# Side-chain changes in a nanobody designed against ribosomal protein uS15

The target is small ribosomal subunit protein uS15.

Target sequence: MSLDTTEKQQLINANQTHGTDTGSVEVQVAMLSERITKLSSHLQENKHDFSSRQGLLKMIGRRKRLLSYVRGKSEQRYNGLITKLGIRG

Starting nanobody, numbered sequentially rather than by an antibody scheme: QVQLVESGGGLVQPGGSLRLSCAASGFTFGDYFMNWYRQVPGQGLEWVTSISVGGTPHYADSVKGRFTVSRDNPKSTVSLQMNSLKPEDTGVYYCMALKISFDFIDHWGQGTQVTVSS

Structure prediction before any mutation:
Amino acid sequence: MSLDTTEKQQLINANQTHGTDTGSVEVQVAMLSERITKLSSHLQENKHDFSSRQGLLKMIGRRKRLLSYVRGKSEQRYNGLITKLGIRG
Amino acid sequence: QVQLVESGGGLVQPGGSLRLSCAASGFTFGDYFMNWYRQVPGQGLEWVTSISVGGTPHYADSVKGRFTVSRDNPKSTVSLQMNSLKPEDTGVYYCMALKISFDFIDHWGQGTQVTVSS
């Protein structure tokens, strides 16, 4: 499951920390979170699609690394991000 | 409270073996498929292996034939037998519990260091 160009731009706009900051860690986490949500919904209906499950596992790992980076910089920034995006665990 | 605690890491020579263990508590272990990830210095967090609720394992190509994952649902543990270890297997190994549901849940351990060096 991938994001189209409009979805990408909406996530960039909603998660920018600066007006020109299109590559921020928050934006990357938001993009990954949306992809994870879409793929999780697909897998609930297609439980034996192991190829898609492997993709999900890779995205979860990538998001975890980015979240750990944010947390290392600021616990407040981390807590704000996970609350905004509804990230649990 | 949810906890995943990895153990069994250490220093080993190339060609050697280690067995990692992950003890889980605070959730219904049998509902989660269990995963091992590793953080290699200077690289991203890499998926290594998974074991389904039903016990079916899957492996990254880089570890197939060398690593064996297993789970013991009554003891709420997952294990990783690592054989024929190589220097590129060096990293921090993390246990992760995943439930794919409406509310998507991933729980992570703190990690255990594995160092493969002569």

All structures and binding effects described here are computed from models of the interface, and none is measured.

1. The variant with I100K and F102V, both in the binder's CDR3, is predicted to bind less tightly than the starting design. I100 rests against target S40, L43 and L56, whereas the lysine loses these contacts and brings a positive charge near target R53. Position 102 remains peripheral, and binder F104 leaves target I36 and I60. Lost packing and charge repulsion are plausible causes, although the changes are not separated.

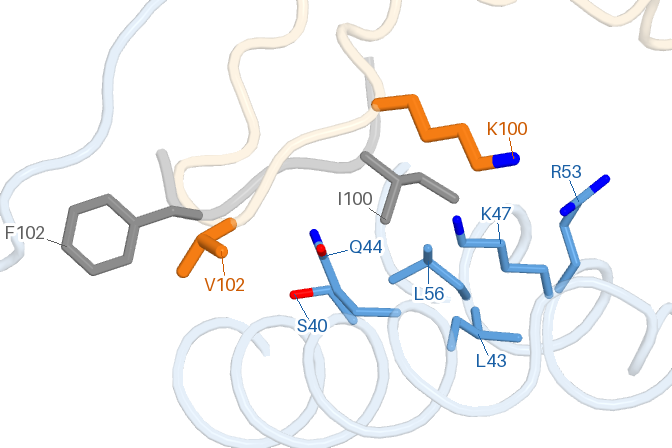
The I100K, F102V variant near target S40, L43, R53 and L56, with old side chains in gray, new ones in orange and target residues in blue. In every panel, a dashed line is a polar contact in that particular model; some don't hold up in repeat predictions, and the text doesn't count them.

2. For I100V, the prediction is reduced binding. Valine keeps the contact with target S40 but, being one carbon shorter than isoleucine, no longer reaches L43 or L56. Nonpolar character alone therefore seems insufficient here.

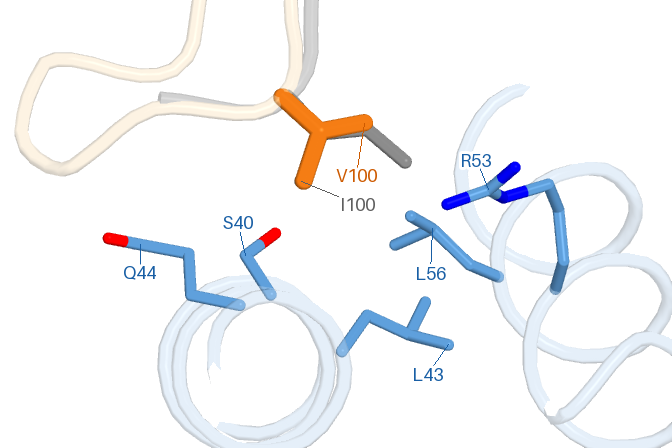
I100V with target S40, L43, R53 and L56.

3. I100W amounts to a predicted setback. Tryptophan retains target S40, L43 and L56 and also reaches R53. Elsewhere, binder H58 gains a hydrogen bond to target R53, while binder W108 leaves target I60. The added contacts bring no benefit, which suggests that isoleucine's shape suits the site better than either a smaller or a bulkier side chain.

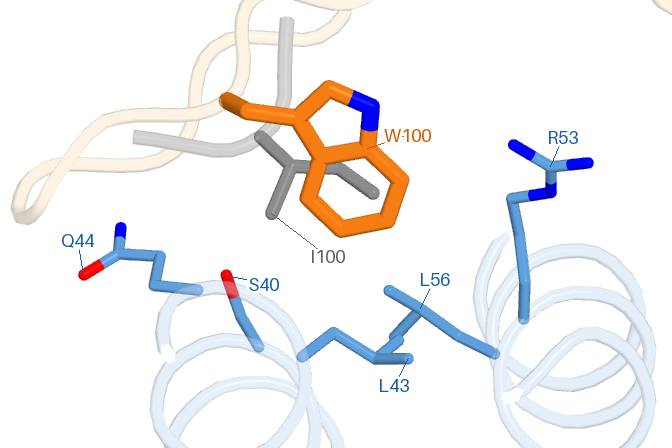
I100W with target S40, L43, R53 and L56.

4. With S101R in CDR3, the modelled complex is weaker than that of the best design so far, still the starting sequence. The serine only grazes target Q44, and the arginine forms a backbone-mediated hydrogen bond with it. This gain does not explain the decline, though an added positive charge may be unwelcome on so basic a surface.

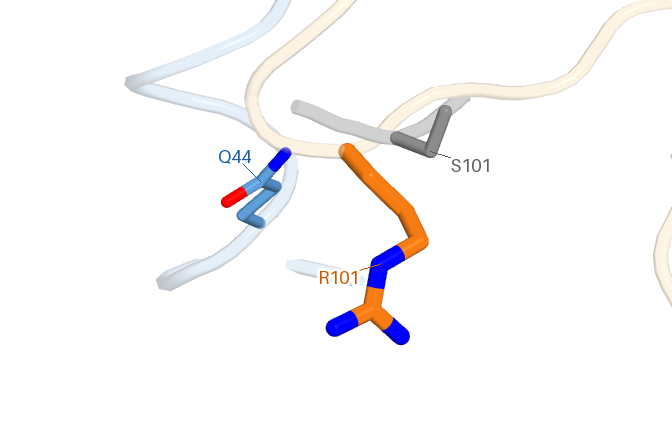
S101R with target Q44.

5. Combining N35S in CDR1 with I100P is predicted to reduce binding greatly. Position 35 stays at the margin of target L57, while proline gives up target S40, L43 and L56 and merely brushes Q44. Binder F104 trades target L56 and I60 for T37, and binder I105 meets target R88. Proline may reshape CDR3, but a contribution from N35S cannot be excluded.

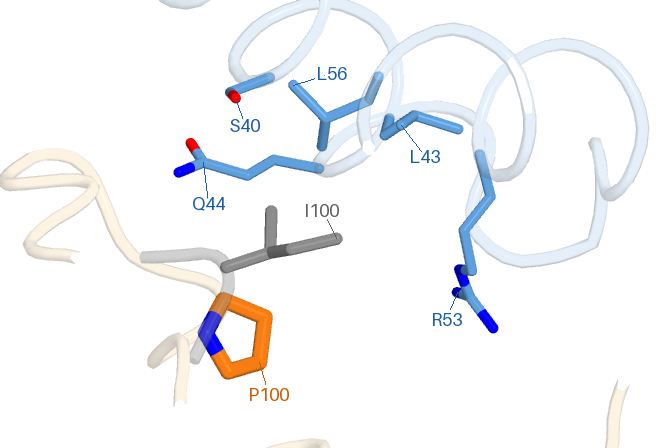
I100P with target S40, L43, Q44 and L56.

6. S101P is a setback in the prediction. Proline sits more closely against target Q44 than serine does, and binder I105 gains target R88. However, binder I100 loses target S40 and L56, and binder W108 loses I60. Restricting the backbone here appears to cost the neighbouring residue its fit.

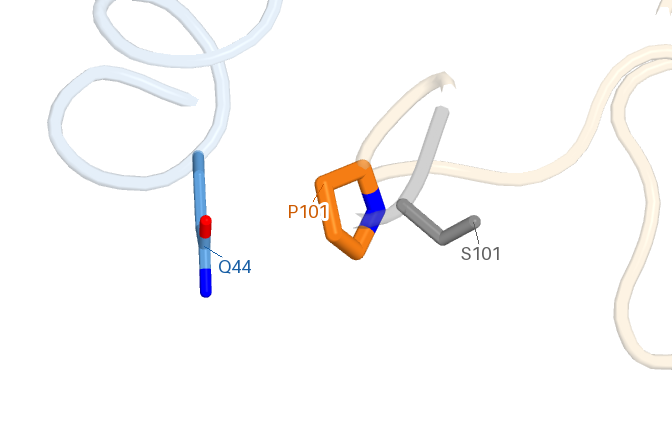
S101P with target Q44.

7. The variant carrying H58V in CDR2 and F102H is predicted to bind about as tightly as the best design so far. H58 lies against target F50, while valine makes only a glancing contact with target Q54. Either ring at binder position 102 just skims target Q44. Unless the changes offset each other, the histidine's contact with F50 contributes little.

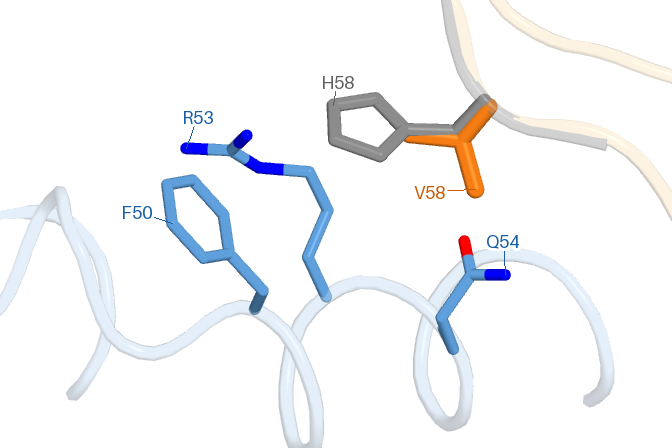
H58V with target F50, R53 and Q54.

8. For S50M in CDR2, the model indicates essentially no effect on binding. The serine scarcely reaches target L57, whereas the longer methionine lies along target R53. Binder W108 loses target I60, so the gain and loss may cancel. The change is not kept at this stage.

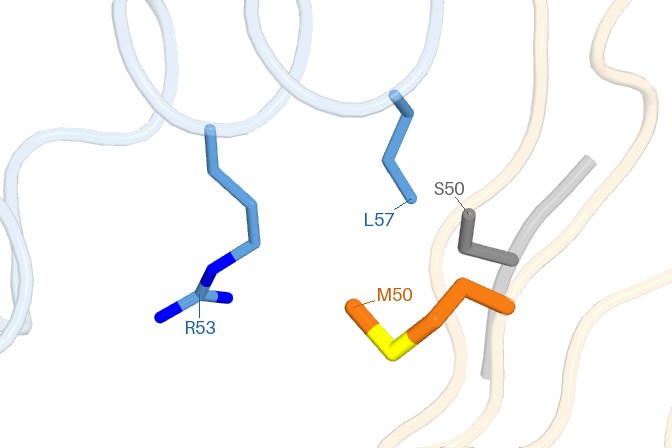
S50M with target R53 and L57.

9. N35L with H58M is a large predicted setback. Beforehand, N35 is at the edge of target L57 and H58 contacts target F50. The variant cannot be placed reliably on the target, so there are no new contacts to interpret and neither change can be singled out.

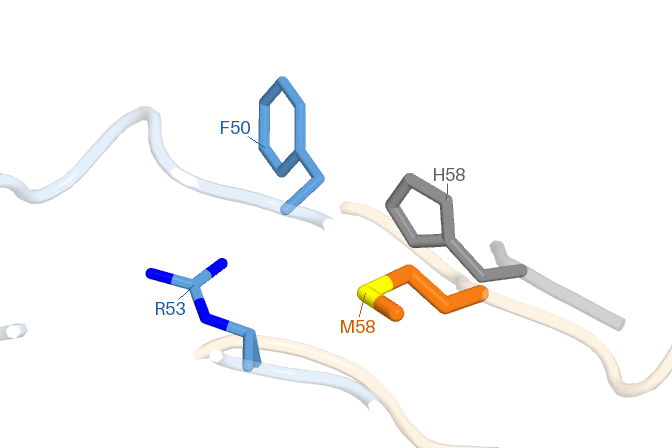
H58M with target F50 and R53.

10. The complex with H58N and D103Y is predicted to be less tight than that of the best design so far. Asparagine loses target F50 and only brushes Q54. In CDR3, tyrosine removes the salt bridge between D103 and target R88 without finding a stable partner, and binder F104 loses target L56. Any of these losses could contribute.

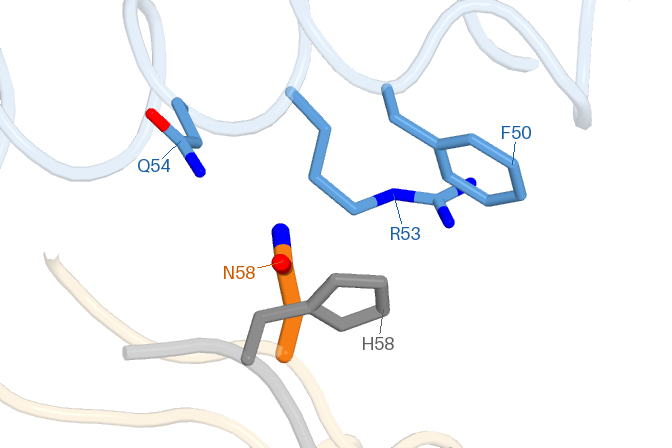
H58N with target F50, R53 and Q54.

11. For H58Q, the prediction is enhanced binding. Glutamine replaces the histidine's packing against target F50 with a hydrogen bond to that residue's backbone. Its amide extends one carbon farther than asparagine's, which may be what allows the bond. The gain comes despite binder F104 losing target L56 and binder W108 losing I60. H58Q is carried forward as the best design so far.

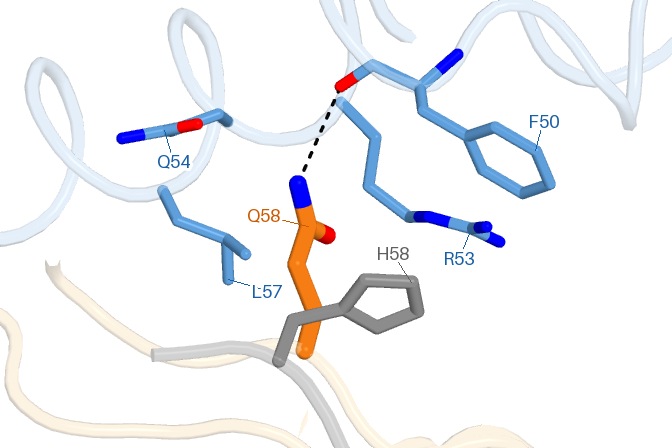
H58Q with target F50, R53, Q54 and L57.

12. L98Y in CDR3 is a neutral change in the model. Leucine contacts target I60, while tyrosine lies against target L56 and L57 and hydrogen bonds to R53. Binder I100 shifts from target L56 to Q44, and binder I105 gains R88, but framework residues Q39 and Q43 lose their hydrogen bonds to target R65. Contacts seem to be redistributed without net benefit, and L98 stays.

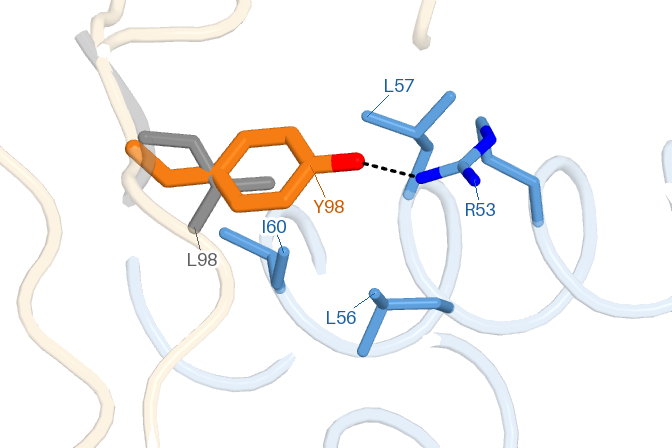
L98Y with target R53, L56, L57 and I60.

13. The M96F variant, altered at the base of CDR3, is predicted to bind far less tightly than the best design so far. Both side chains contact target I60. With phenylalanine, however, binder Q39 and Q43 lose their hydrogen bonds to target R65, and binder Q58 loses its bond to the F50 backbone. Such scattered losses suggest that the rigid ring displaces the binder where flexible methionine fits.

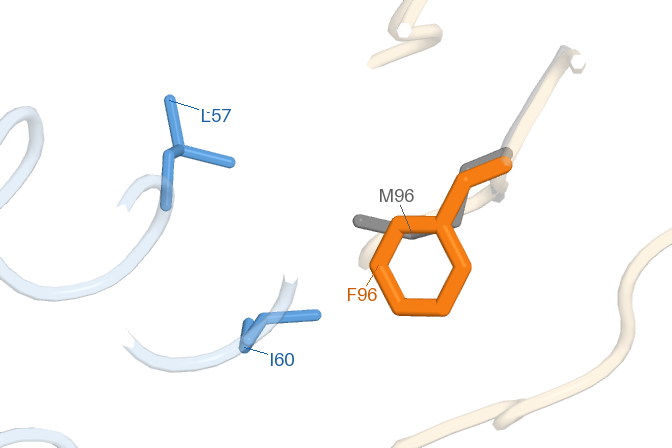
M96F with target L57 and I60.

14. For D106M in CDR3, computed binding is reduced. The aspartate's salt bridge with target R63 gives way to a nonpolar contact with I60. Binder Q43 loses its backbone hydrogen bond to target R65, and binder L45 leaves G61. A new hydrogen bond from binder Q58 to target R53 and contact between binder F104 and target S40 do not compensate, so the negative charge probably matters.

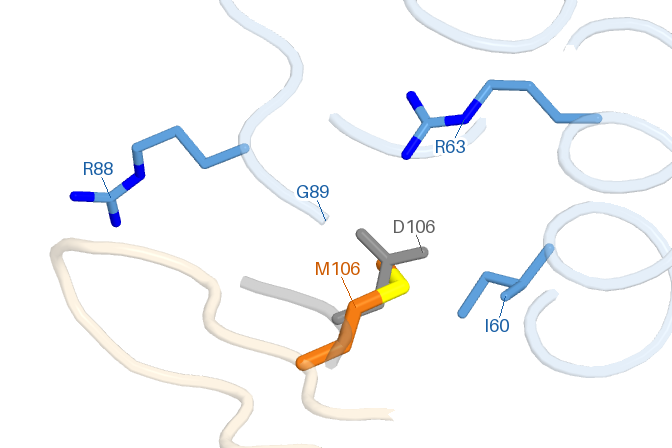
D106M with target I60, R63 and R88.

15. F102Q comes out as a neutral change in the prediction. Glutamine, like phenylalanine, makes only marginal contact with target Q44, and binder Q43 loses its backbone hydrogen bond to target R65. Position 102 appears too peripheral for its chemistry to matter much, and F102 is retained.

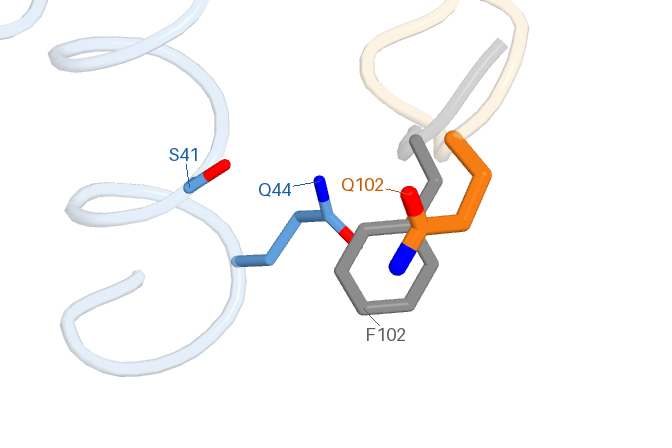
F102Q with target S41 and Q44.

16. With S50M and S101Y together, the predicted complex is tighter than that of the best design so far. Each replaces a serine that hardly reaches the target. Methionine lies against target R53 and L57, and tyrosine against Q44 and K47, where an uncharged ring can cover the carbon portions of polar side chains. Binder I100 exchanges packing against target S40 for a backbone hydrogen bond, and binder I105 gains target R88. S50M alone is neutral in variant 8, but that design lacks Q58, so the benefit cannot be assigned to tyrosine alone. Both changes are carried forward.

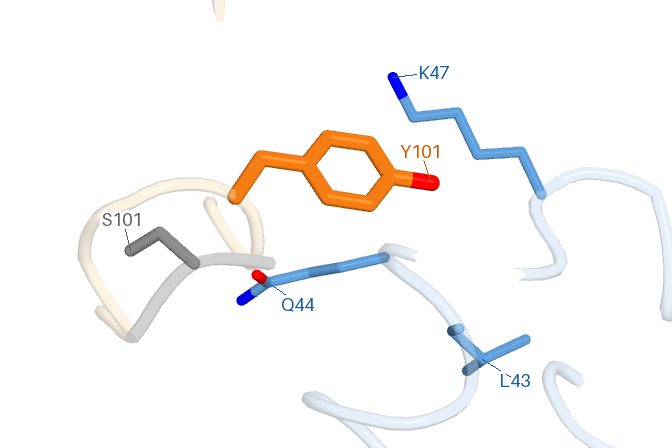
S101Y with target L43, Q44 and K47.

17. For I105Y in CDR3, predicted binding is about the same. Tyrosine rests against target R88, as isoleucine does. Binder D106 gains contact with target I60, while binder I100 loses its backbone hydrogen bond to S40. The ring offers no evident advantage, and I105 stays.

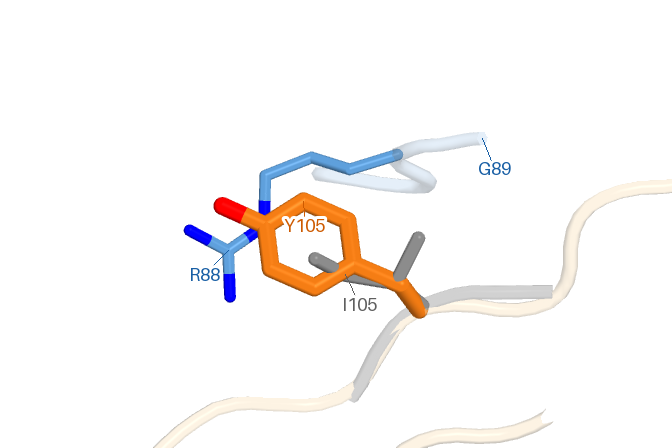
I105Y with target R88 and G89.

18. D103E with I105L is a neutral change overall in the model. Glutamate keeps the charge but not the salt bridge to target R88, and leucine retains only slight contact with that arginine. Binder I100 again loses its backbone hydrogen bond to target S40. The contacts do not explain why these losses are tolerated, but the D103 salt bridge appears dispensable in this setting. Neither change is kept.

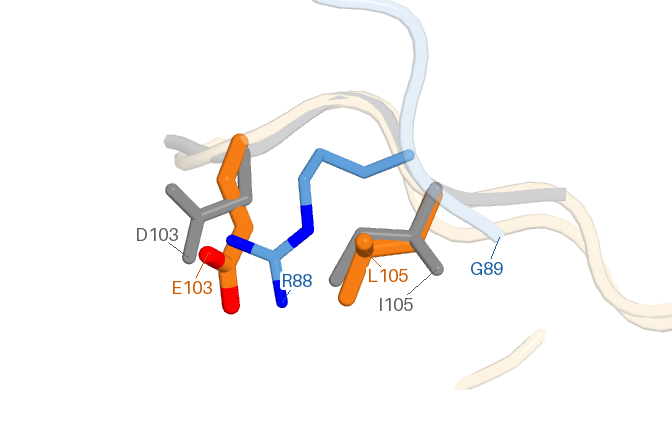
I105L and D103E with target R88 and G89.

19. The D106E variant is predicted to bind more tightly than the best design so far. Glutamate preserves the salt bridge with target R63, and its backbone now hydrogen bonds to the backbone of target R88. Binder F104 also gains target S40. The extra carbon may let the loop settle against the target's C-terminal tail while keeping the charge pair that methionine removes. The change is kept.

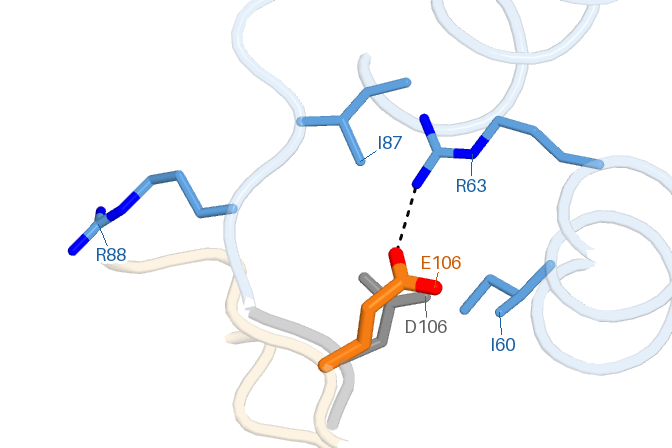
D106E with target I60, R63, I87 and R88.

The best design overall carries S50M, H58Q, S101Y and D106E. It is predicted to bind far better than the starting design, and its interface is modelled with confidence.

Final sequence: QVQLVESGGGLVQPGGSLRLSCAASGFTFGDYFMNWYRQVPGQGLEWVTMISVGGTPQYADSVKGRFTVSRDNPKSTVSLQMNSLKPEDTGVYYCMALKIYFDFIEHWGQGTQVTVSS

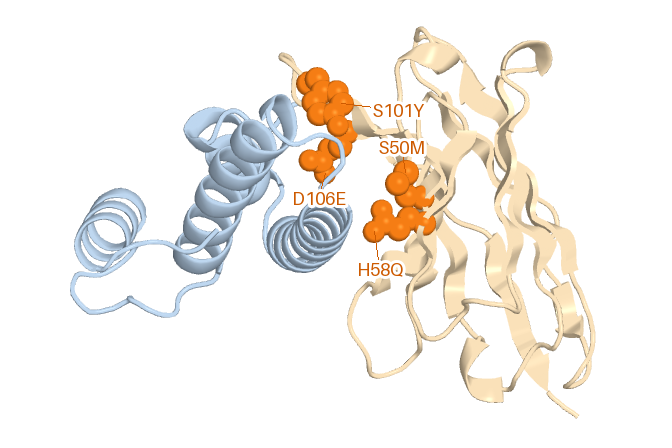
The final complex, with the target in pale blue, the binder in pale orange and side chains that differ from the start as orange spheres.

The predictions favor a binder that covers the target's exposed nonpolar helical surface and pairs with the polar groups around it. Binder F33, Y37, L45, W47 and W108 line the target helix from R53 to K64, with Y37 hydrogen bonding to the backbone of L57. Binder L98 and F104 cover target I60, and F104 extends to I36 and S40. Of these aromatic and aliphatic positions, only 98 is varied, so the others are supported by their contacts alone.

At the edges, the predictions favor reach combined with matching chemistry. Glutamine at binder position 58 hydrogen bonds to the target's F50 backbone and, in the final model, to R53 and Q54. Glutamate at 106 pairs with target R63 and adds backbone contact with R88, while binder H107 meets target G89. Methionine at 50 and tyrosine at 101 are favored as a pair, covering target R53, L57, Q44 and K47. Positions 102 and 105 tolerate some variety, and the salt bridge from D103 to target R88 seems optional.

The predictions also favor keeping I100 and M96, although neither is among the main contacts of the final model. They argue against a smaller or bulkier side chain at 100, phenylalanine at 96, proline or positive charge at 100 or 101, and loss of the acid at 106. Changes to N35 warrant caution, since both variants containing one are predicted to fare far worse, though each also carries a second change.